Client: How does a binder cover exposed hydrophobic side chains when charged groups and bare backbone lie right beside them? That is the problem at this site on FliW, a flagellar assembly factor from Helicobacter.

The target sequence is: MLYDLKAPILGFENITQVRFEKIDTLFSKISSPDGGFVMTLVNPYALREYSFSVPKYVELLLELDKDSNVEVYCVVVLQKNLEDSMVNFLAPLIFNPQNHTAAQIALSMMDYPDFGVKETLKSFVKQEVGA

The starting minibinder, 88 residues long, is: SRKEEIKKRIEELMDYLVENREKGDEEKFEEILDEIEELVDEYDPSDKFGLLALLIMAKKIIRMKGMPESVRERMRKIMNKLREKLNR

Backbone model:
Amino acid sequence: MLYDLKAPILGFENITQVRFEKIDTLFSKISSPDGGFVMTLVNPYALREYSFSVPKYVELLLELDKDSNVEVYCVVVLQKNLEDSMVNFLAPLIFNPQNHTAAQIALSMMDYPDFGVKETLKSFVKQEVGA
Amino acid sequence: SRKEEIKKRIEELMDYLVENREKGDEEKFEEILDEIEELVDEYDPSDKFGLLALLIMAKKIIRMKGMPESVRERMRKIMNKLREKLNR
């Protein structure tokens, strides 16, 4: 599904549209229409307790109201060993499927200090002994 | 593809356990878990993304409130199989 980016993805400001494809319950991907840009996303709610207040400017950009059903994903910074990959919880992408708009936001580490802790995907798949 | 079908089927079976955890039929749950285990045994160990996704989902099931202990025990064994494949 093709989405208009109303605020750019950090480091890829020339990309104004992305095609979203859900892969499974954890991973999704976005790509530019020409296929030259591809980025892997994760569902942050599958990994941890995750919530944040959507900034007012994003609400305006995406035309959000109280009835909007937004979808939220975080970028995975992929590594050669996939388990060493990291998730950027401070910069979620918000998708409005009703009008096909999306934006990446920058959350403040001062407001969300736990989102700045560097954790790899490996840490989220560990099972506690005797749980 | 066959890989995508196996992953999707496992996810559907795990969703069943979650949705029916408090009102499920014990015999049905055993059938579901048997099928998950068979599909995990078939799962391509080179699909690291899929293995991680299934591990996260298994961990969620193990920790979910209202999940029968017998399901949790079987899912821990399935999670160990998934981890072993991830490390190949």
């Amino acid at each position: 599904m093709l989405y208009d980016l109303k605020a750019p993805i950090l480091g890829f400001e020339n990309i104004t549209q992305v095609r979203f494809e859900k892969i499974d319950t954890l991973f999704s991907k976005i790509s530019s229409p020409d296929g030259g840009f591809v980025m892997t996303l994760v569902n942050p709610y599958a990994l941890r307790e995750y919530s944040f207040s959507v900034p007012k400017y994003v609400e305006l950009l995406l035309e959000l109201d109280k009835d909007s059903n937004v979808e939220v994903y975080c970028v995975v910074v992929l590594q050669k060993n996939l388990e060493d990959s990291m998730v950027n919880f401070l910069a979620p992408l918000i998708f409005n499927p009703q009008n096909h708009t999306a934006a990446q936001i920058a959350l403040s580490m001062m407001d969300y200090p736990d989102f700045g802790v560097k954790e790899t995907l490996k840490s989220f798949v560990k099972q506690e002994v005797g749980a | 593809s066959r890989k995508e079908e196996i992953k999707k089927r496992i996810e559907e079976l795990m969703d069943y356990l979650v949705e029916n955890r408090e009102k499920g039929d014990e015999e049905k749950f055993e059938e579901i878990l048997d099928e998950i285990e068979e599909l995990v045994d078939e799962y391509d160990p080179s699909d690291k993304f899929g293995l991680l996704a299934l591990l996260i989902m298994a961990k969620k099931i193990i920790r979910m409130k209202g999940m029968p202990e017998s399901v949790r025990e079987r899912m821990r064994k399935i999670m160990n199989k998934l981890r072993e494949k991830l490390n190949r």

Consultant: The binder meets the site mainly through helices 3 and 4. All the structures and binding effects here come from computation, not measurement.

Client: Step 1 is K59L/N87P. Binder Lys59, in helix 3, hydrogen-bonds to the backbone of target Phe124 and Lys126, while Asn87, in helix 4, grazes target Glu83. The variant and the start bind about equally: true or false?

Consultant: False; predicted binding is worse. No reliable placement on the target emerges. Leucine cannot make those hydrogen bonds and proline may fray the helix end, so either could contribute.

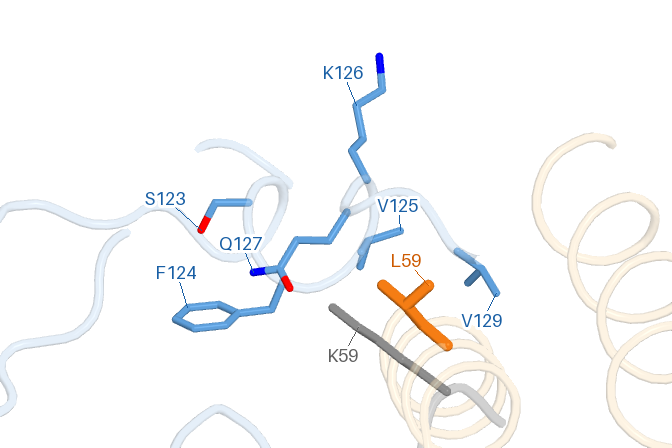
K59L, with the old side chain gray, the new one orange, and target residues including Phe124, Val125 and Lys126 blue. Dashes in these pictures mark polar contacts in a single prediction; only those that persist from model to model count as bonds in the text.

Client: Step 2 is F49K/A53D, in helix 3. Binder Phe49 rests against target Phe27, Leu78 and Leu82, and Ala53 against target Leu26. Gain, loss or neutral?

Consultant: A predicted loss, so the start stands. The binding geometry becomes uncertain, probably because both charges would have to shed water against hydrophobic partners.

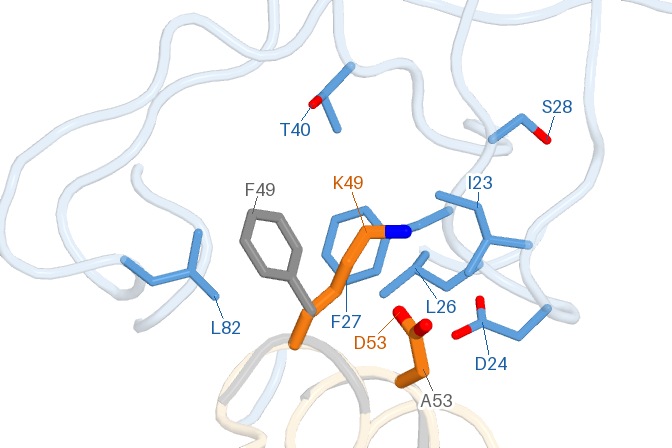
F49K/A53D laid onto the earlier pose, near target Leu26, Phe27 and Leu82.

Client: Step 3 is I56V. Binder Ile56, in helix 3, sits among target Leu26, Ala46, Leu47, Phe124 and Val125. Does binding drop?

Consultant: No, it is predicted to climb, making this the best design so far. Valine keeps those partners except Phe124, and binder Glu11 gains contact with target Thr25. Being slightly smaller, valine may let the helix settle more comfortably.

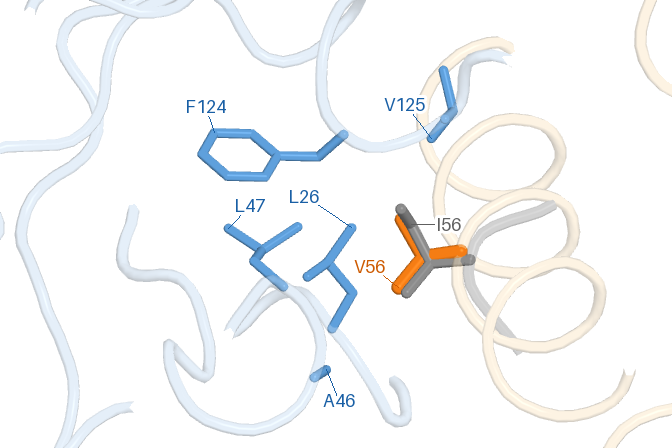
I56V among target Leu26, Ala46, Leu47, Phe124 and Val125.

Client: Keeping Val56, step 4 adds F49L/K59M. Binder Phe49 has its same partners, and Lys59 lies against target Phe124 and Val125 besides bonding to the backbone. Is it true that binding stays about equal?

Consultant: No, modelled binding is worse. The binder shifts: Leu49 meets target Phe27 and Thr40, Met59 keeps only target Val125, and binder Leu52 and Leu55 trade that valine for target Glu83. Losing the ring and the hydrogen bonds together may let helix 3 slide.

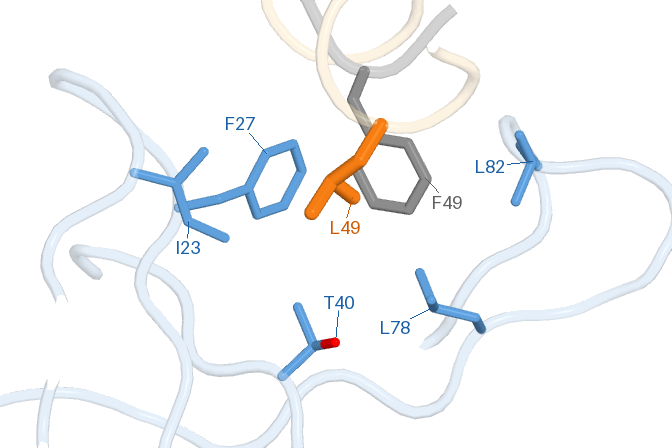
F49L near target Phe27, Thr40, Leu78 and Leu82.

Client: Step 5 is L55P. Binder Leu55, in helix 3, leans on target Val125. How would you label it?

Consultant: A large predicted loss, with no dependable bound arrangement. Proline lacks the backbone hydrogen that a helix needs, so it probably distorts the main binding helix as well as removing leucine's contact.

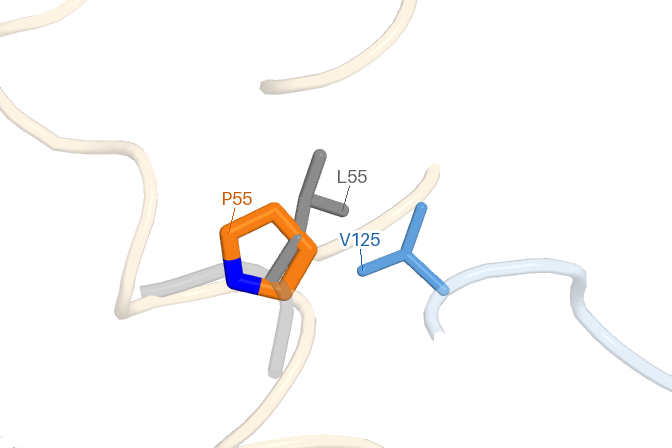
L55P laid onto the earlier pose, beside target Val125.

Client: Step 6 is K59E, replacing the binder lysine that bonds to the backbone of target Phe124 and Lys126. Does binding fall?

Consultant: Yes, steeply in the prediction, and the binder finds no convincing position. Lysine can donate hydrogen bonds to backbone carbonyl oxygens, whereas glutamate cannot and would likely repel them.

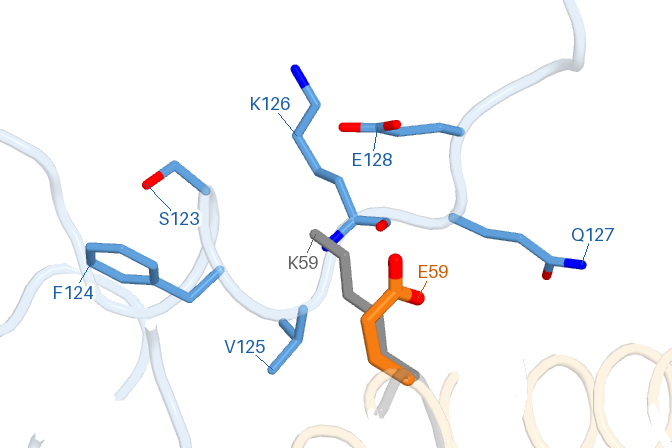
K59E laid onto the earlier pose, near target Phe124, Lys126 and Glu128.

Client: Step 7 is K48N/R76E. Binder Lys48, in helix 3, brushes target Leu82, and Arg76, in helix 4, lies against target Gln127. True or false: this about matches the best design so far?

Consultant: False; it is expected to bind worse. Asn48 still brushes the leucine, Glu76 only skims the glutamine, and binder Glu11 and Met57 leave target Thr25. Shorter reach or the more negative charge could matter, but the substitutions aren't separated.

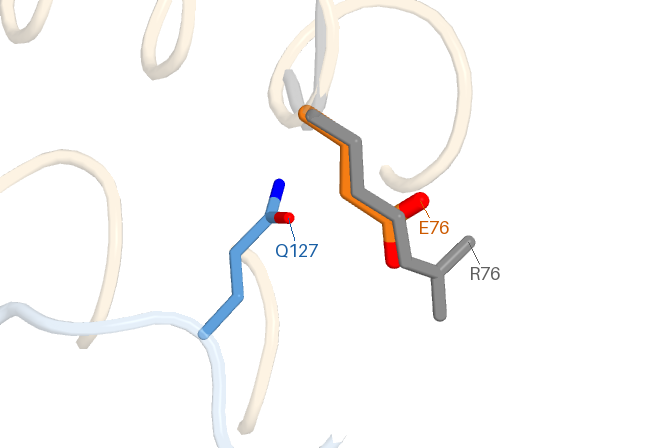
R76E beside target Gln127.

Client: Step 8 is L55F/M79T. Binder Leu55 touches target Val125, and Met79, in helix 4, touches target Val125 and Gln127. Gain, loss or neutral?

Consultant: A heavy computed loss, leaving no trustworthy contacts to inspect. The ring may crowd the target valine, while threonine is shorter than methionine and less suited to a helix. Either could be responsible.

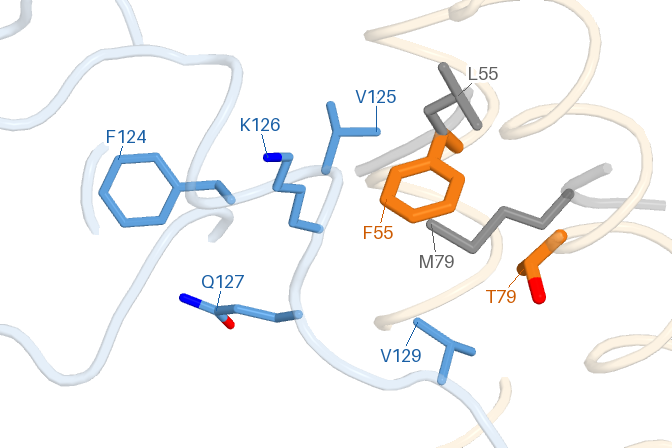
L55F/M79T near target Phe124, Val125 and Gln127.

Client: Step 9 is A53E, where the binder's alanine meets target Leu26. Does binding weaken?

Consultant: Yes, it is predicted to weaken greatly, and the placement becomes unreliable. As with aspartate earlier, a larger, charged group probably fits poorly where a methyl meets a leucine.

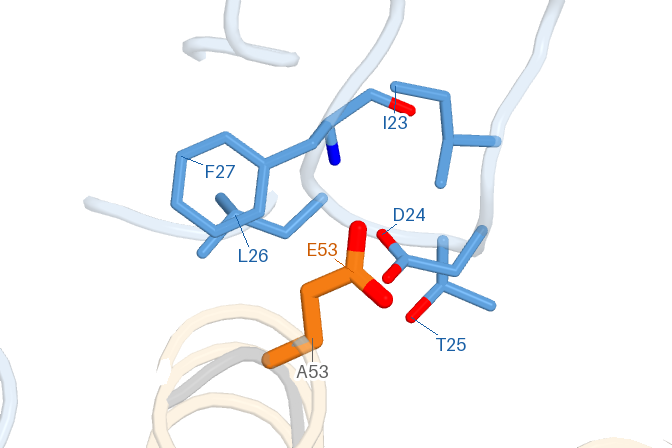
A53E laid onto the earlier pose, near target Asp24, Leu26 and Phe27.

Client: Step 10 is F49K alone, replacing the binder's ring against target Phe27, Leu78 and Leu82. Binding is about unchanged: true or false?

Consultant: False; modelled binding is far worse, with no well-defined complex. This substitution is therefore harmful without A53D. Lysine's flexible chain and charged tip likely make a poor replacement for a broad nonpolar face.

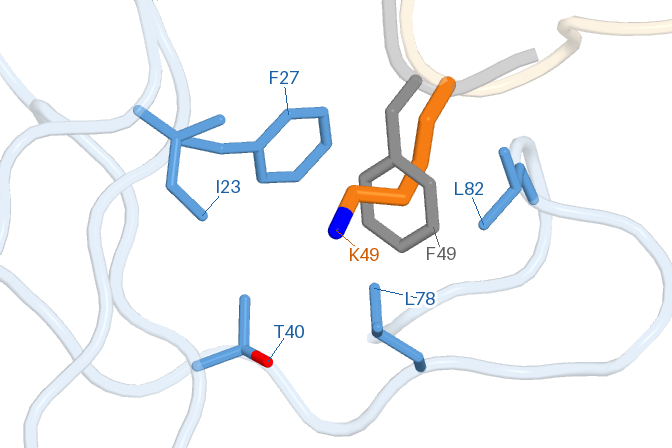
F49K near target Phe27, Leu78 and Leu82.

Client: Step 11 is V56Q. Binder Val56 nestles among target Leu26, Ala46, Leu47 and Val125. Which label applies?

Consultant: A large predicted loss, and where the binder sits is unclear. Glutamine probably brings its amide into a hydrophobic hollow that cannot replace the hydrogen bonds it had with water.

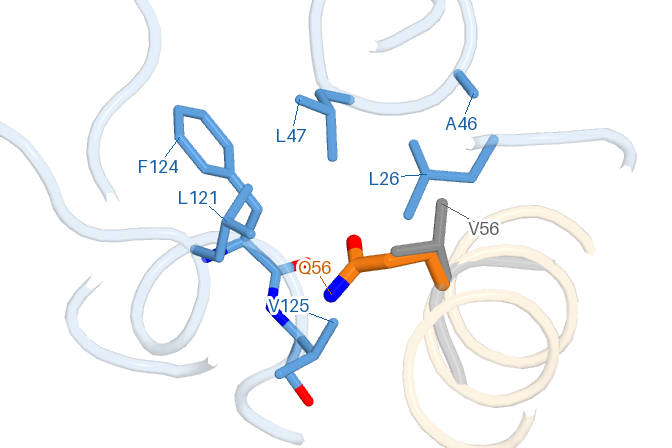
V56Q laid onto the earlier pose, among target Leu26, Ala46, Leu47 and Val125.

Client: Step 12 is K59L by itself. Binder Lys59 contacts target Phe124 and Val125 and bonds to the nearby backbone. Does binding drop?

Consultant: Yes, predicted binding drops. Leu59 still touches target Val125, but the hydrogen bonds vanish and binder Met79 loses that valine. Hydrophobic contact alone apparently cannot replace the lysine's amino group.

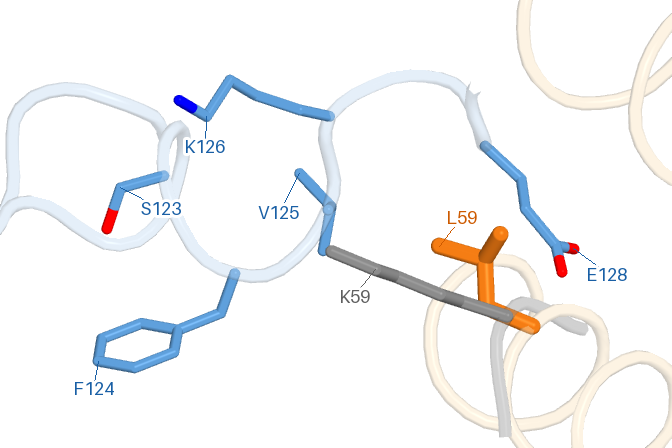
K59L near target Phe124, Val125 and Lys126.

Client: Step 13 is L52I/K59Y. Binder Leu52, in helix 3, spans target Leu82 and Val125, and Lys59 holds the target backbone as before. Is binding about equal?

Consultant: No, it is computed to be worse. Ile52 contacts target Phe27, Leu82 and Glu83, and Tyr59 rests on target Phe124 without the backbone bonds. Both positions, along with binder Met79, lose target Val125, which may add to the cost.

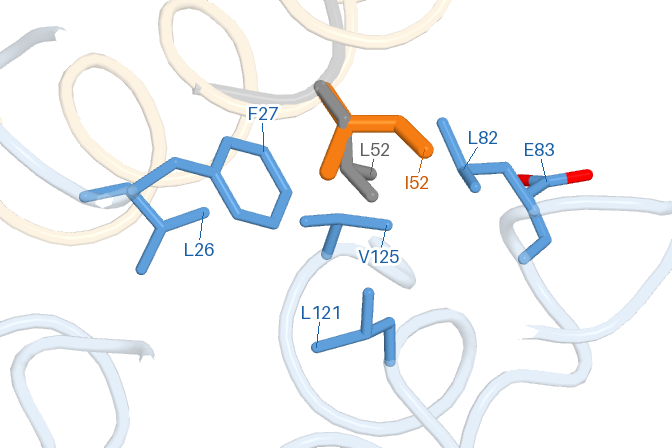
L52I near target Phe27, Leu82, Glu83 and Val125.

Client: Step 14 is N80R. Binder Asn80, in helix 4, only just reaches target Gln127. Gain, loss or neutral?

Consultant: Neutral in the prediction, so the best design so far still carries only I56V. Arg80 makes the same glancing contact, suggesting that this position is too peripheral to matter much.

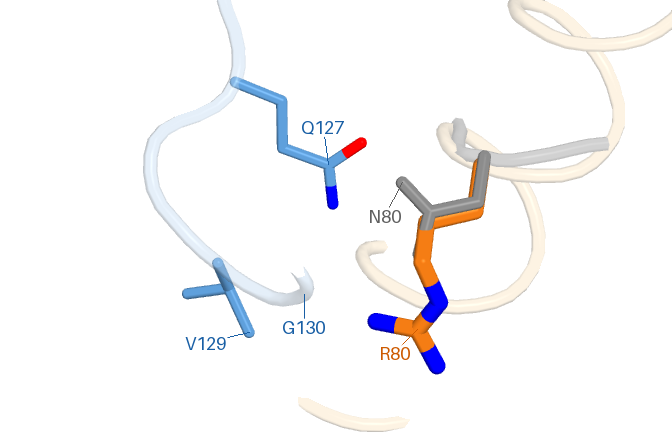
N80R near target Gln127, Val129 and Gly130.

Client: Step 15 is F49D/R76E. Binder Phe49 covers target Phe27, Leu78 and Leu82, and Arg76 meets target Gln127. Does binding decline?

Consultant: Yes, predicted binding declines sharply, and no credible placement remains. Aspartate in the hydrophobic patch is a likely cause, given the lysine result there, though R76E may contribute.

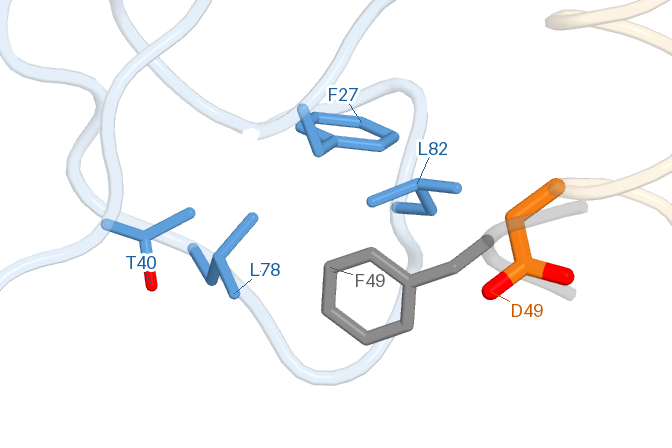
F49D near target Phe27, Thr40, Leu78 and Leu82.

Client: Step 16 is L52M/M79K. Binder Leu52 touches target Leu82 and Val125, and Met79 touches target Val125 and Gln127. This binds about as well as the best design so far: true or false?

Consultant: False; it is predicted to bind far better, and both substitutions carry forward. The binder repositions, with Met52 against target Leu121, Lys122 and Val125, and Lys79 in a salt bridge with target Glu128. Binder Lys48 also pairs with target Glu83, and Phe49 reaches target Ser85, although some contacts with target Thr25, Leu26 and Ala46 go. Methionine's flexible reach and the new charge pairs may favor this seating, but neither substitution can take the credit alone.

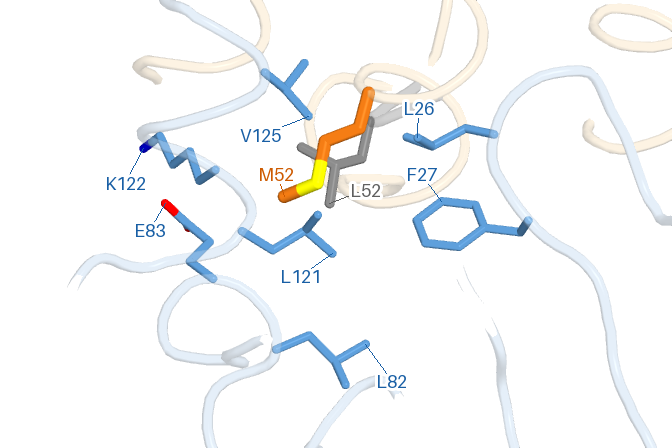
L52M near target Leu82, Leu121, Lys122 and Val125.

Client: Step 17 adds E11D/R83L. Binder Glu11, in helix 1, lies near the like-charged target Asp24. Binder Arg83, in helix 4, now bonds to the backbone of target Lys126 and forms a salt bridge with target Glu128. What is your label?

Consultant: A predicted gain, and this becomes the best design so far. Asp11 remains near the same negative charge, and Leu83 hardly reaches target Lys126. Binder Val56 gains target Thr25, but binder Lys48 loses its salt bridge and Leu86 its backbone hydrogen bond to target Lys122. These contacts don't explain the improvement.

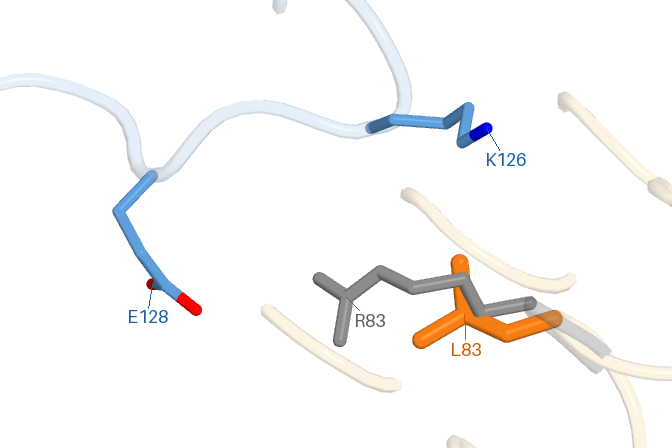
R83L near target Lys126 and Glu128.

Client: Step 18 is K60S. Binder Lys60, in helix 3, lightly brushes target Thr25. Does binding drop?

Consultant: Yes, modelled binding drops. Ser60 has no lasting target contact, though binder Leu86 regains its bond to target Lys122. The contacts offer little explanation; serine's weaker preference for helices or the lost charge may matter.

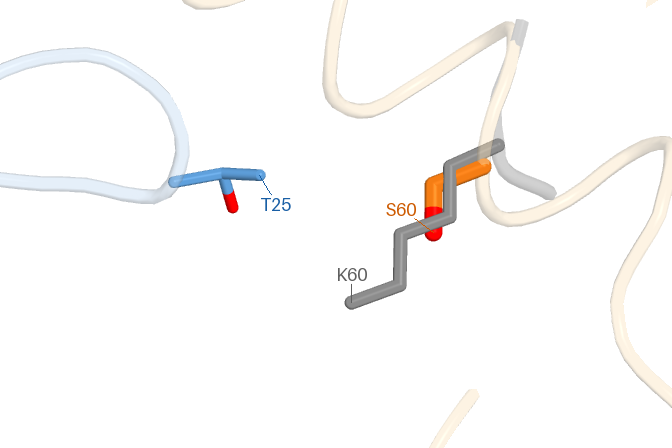
K60S beside target Thr25.

Client: Step 19 is K59M/N87E. Binder Lys59 now hydrogen-bonds to the backbone of target Val125 and Gln127, and Asn87 to target Lys126. True or false: binding stays about level?

Consultant: False; it is predicted to be far worse. Met59 lies against target Val125, Gln127 and Glu128 without those bonds, and Glu87 ends up near target Glu83. Lost hydrogen bonds and repulsion between the acids probably both count.

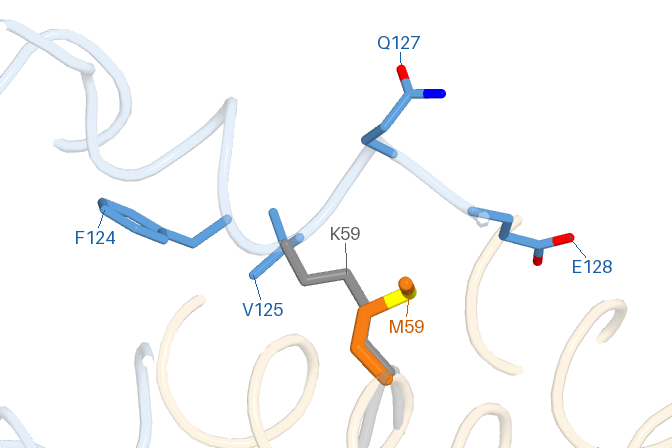
K59M, with the old binder laid onto the new pose, near target Val125, Gln127 and Glu128.

Client: Which design is best overall?

Consultant: The one from step 17, carrying E11D/L52M/I56V/M79K/R83L. It is predicted to bind far better than the start, and its interface is modelled with confidence.

Its sequence is: SRKEEIKKRIDELMDYLVENREKGDEEKFEEILDEIEELVDEYDPSDKFGLMALLVMAKKIIRMKGMPESVRERMRKIKNKLLEKLNR

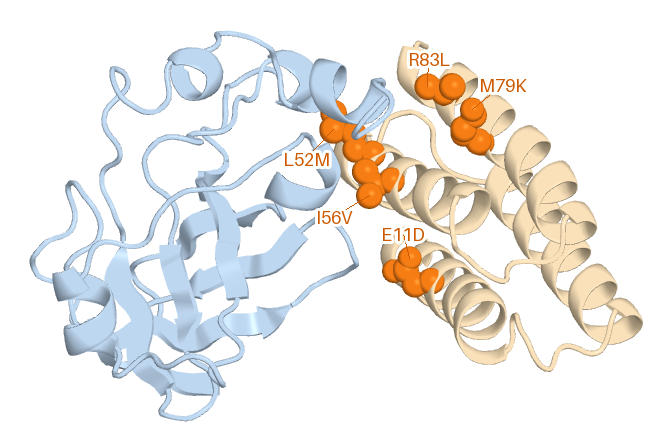
The whole final complex, with the target pale blue, the binder pale orange and the side chains that differ from the start as orange spheres.

Client: What does this target want from a binder?

Consultant: The predictions favor an unbroken helix 3 with a hydrophobic face of well-matched sizes. Binder position 49 suits an aromatic ring against target Phe27, Leu78 and Leu82. Small nonpolar residues suit binder positions 53 and 56, with valine preferred to isoleucine at 56, and binder Leu55 supplies contact with target Val125.

Beside that face, they favor binder Lys59 donating hydrogen bonds to the target backbone; every variant replacing it fares worse. Binder Met52 and Lys79 are favored as a pair, as are Asp11 and Leu83, and lysine is preferred to serine at 60.

They disfavor charges at binder positions 49 and 53, a polar amide at 56, proline within helix 3, and an acid or a purely hydrophobic side chain at 59.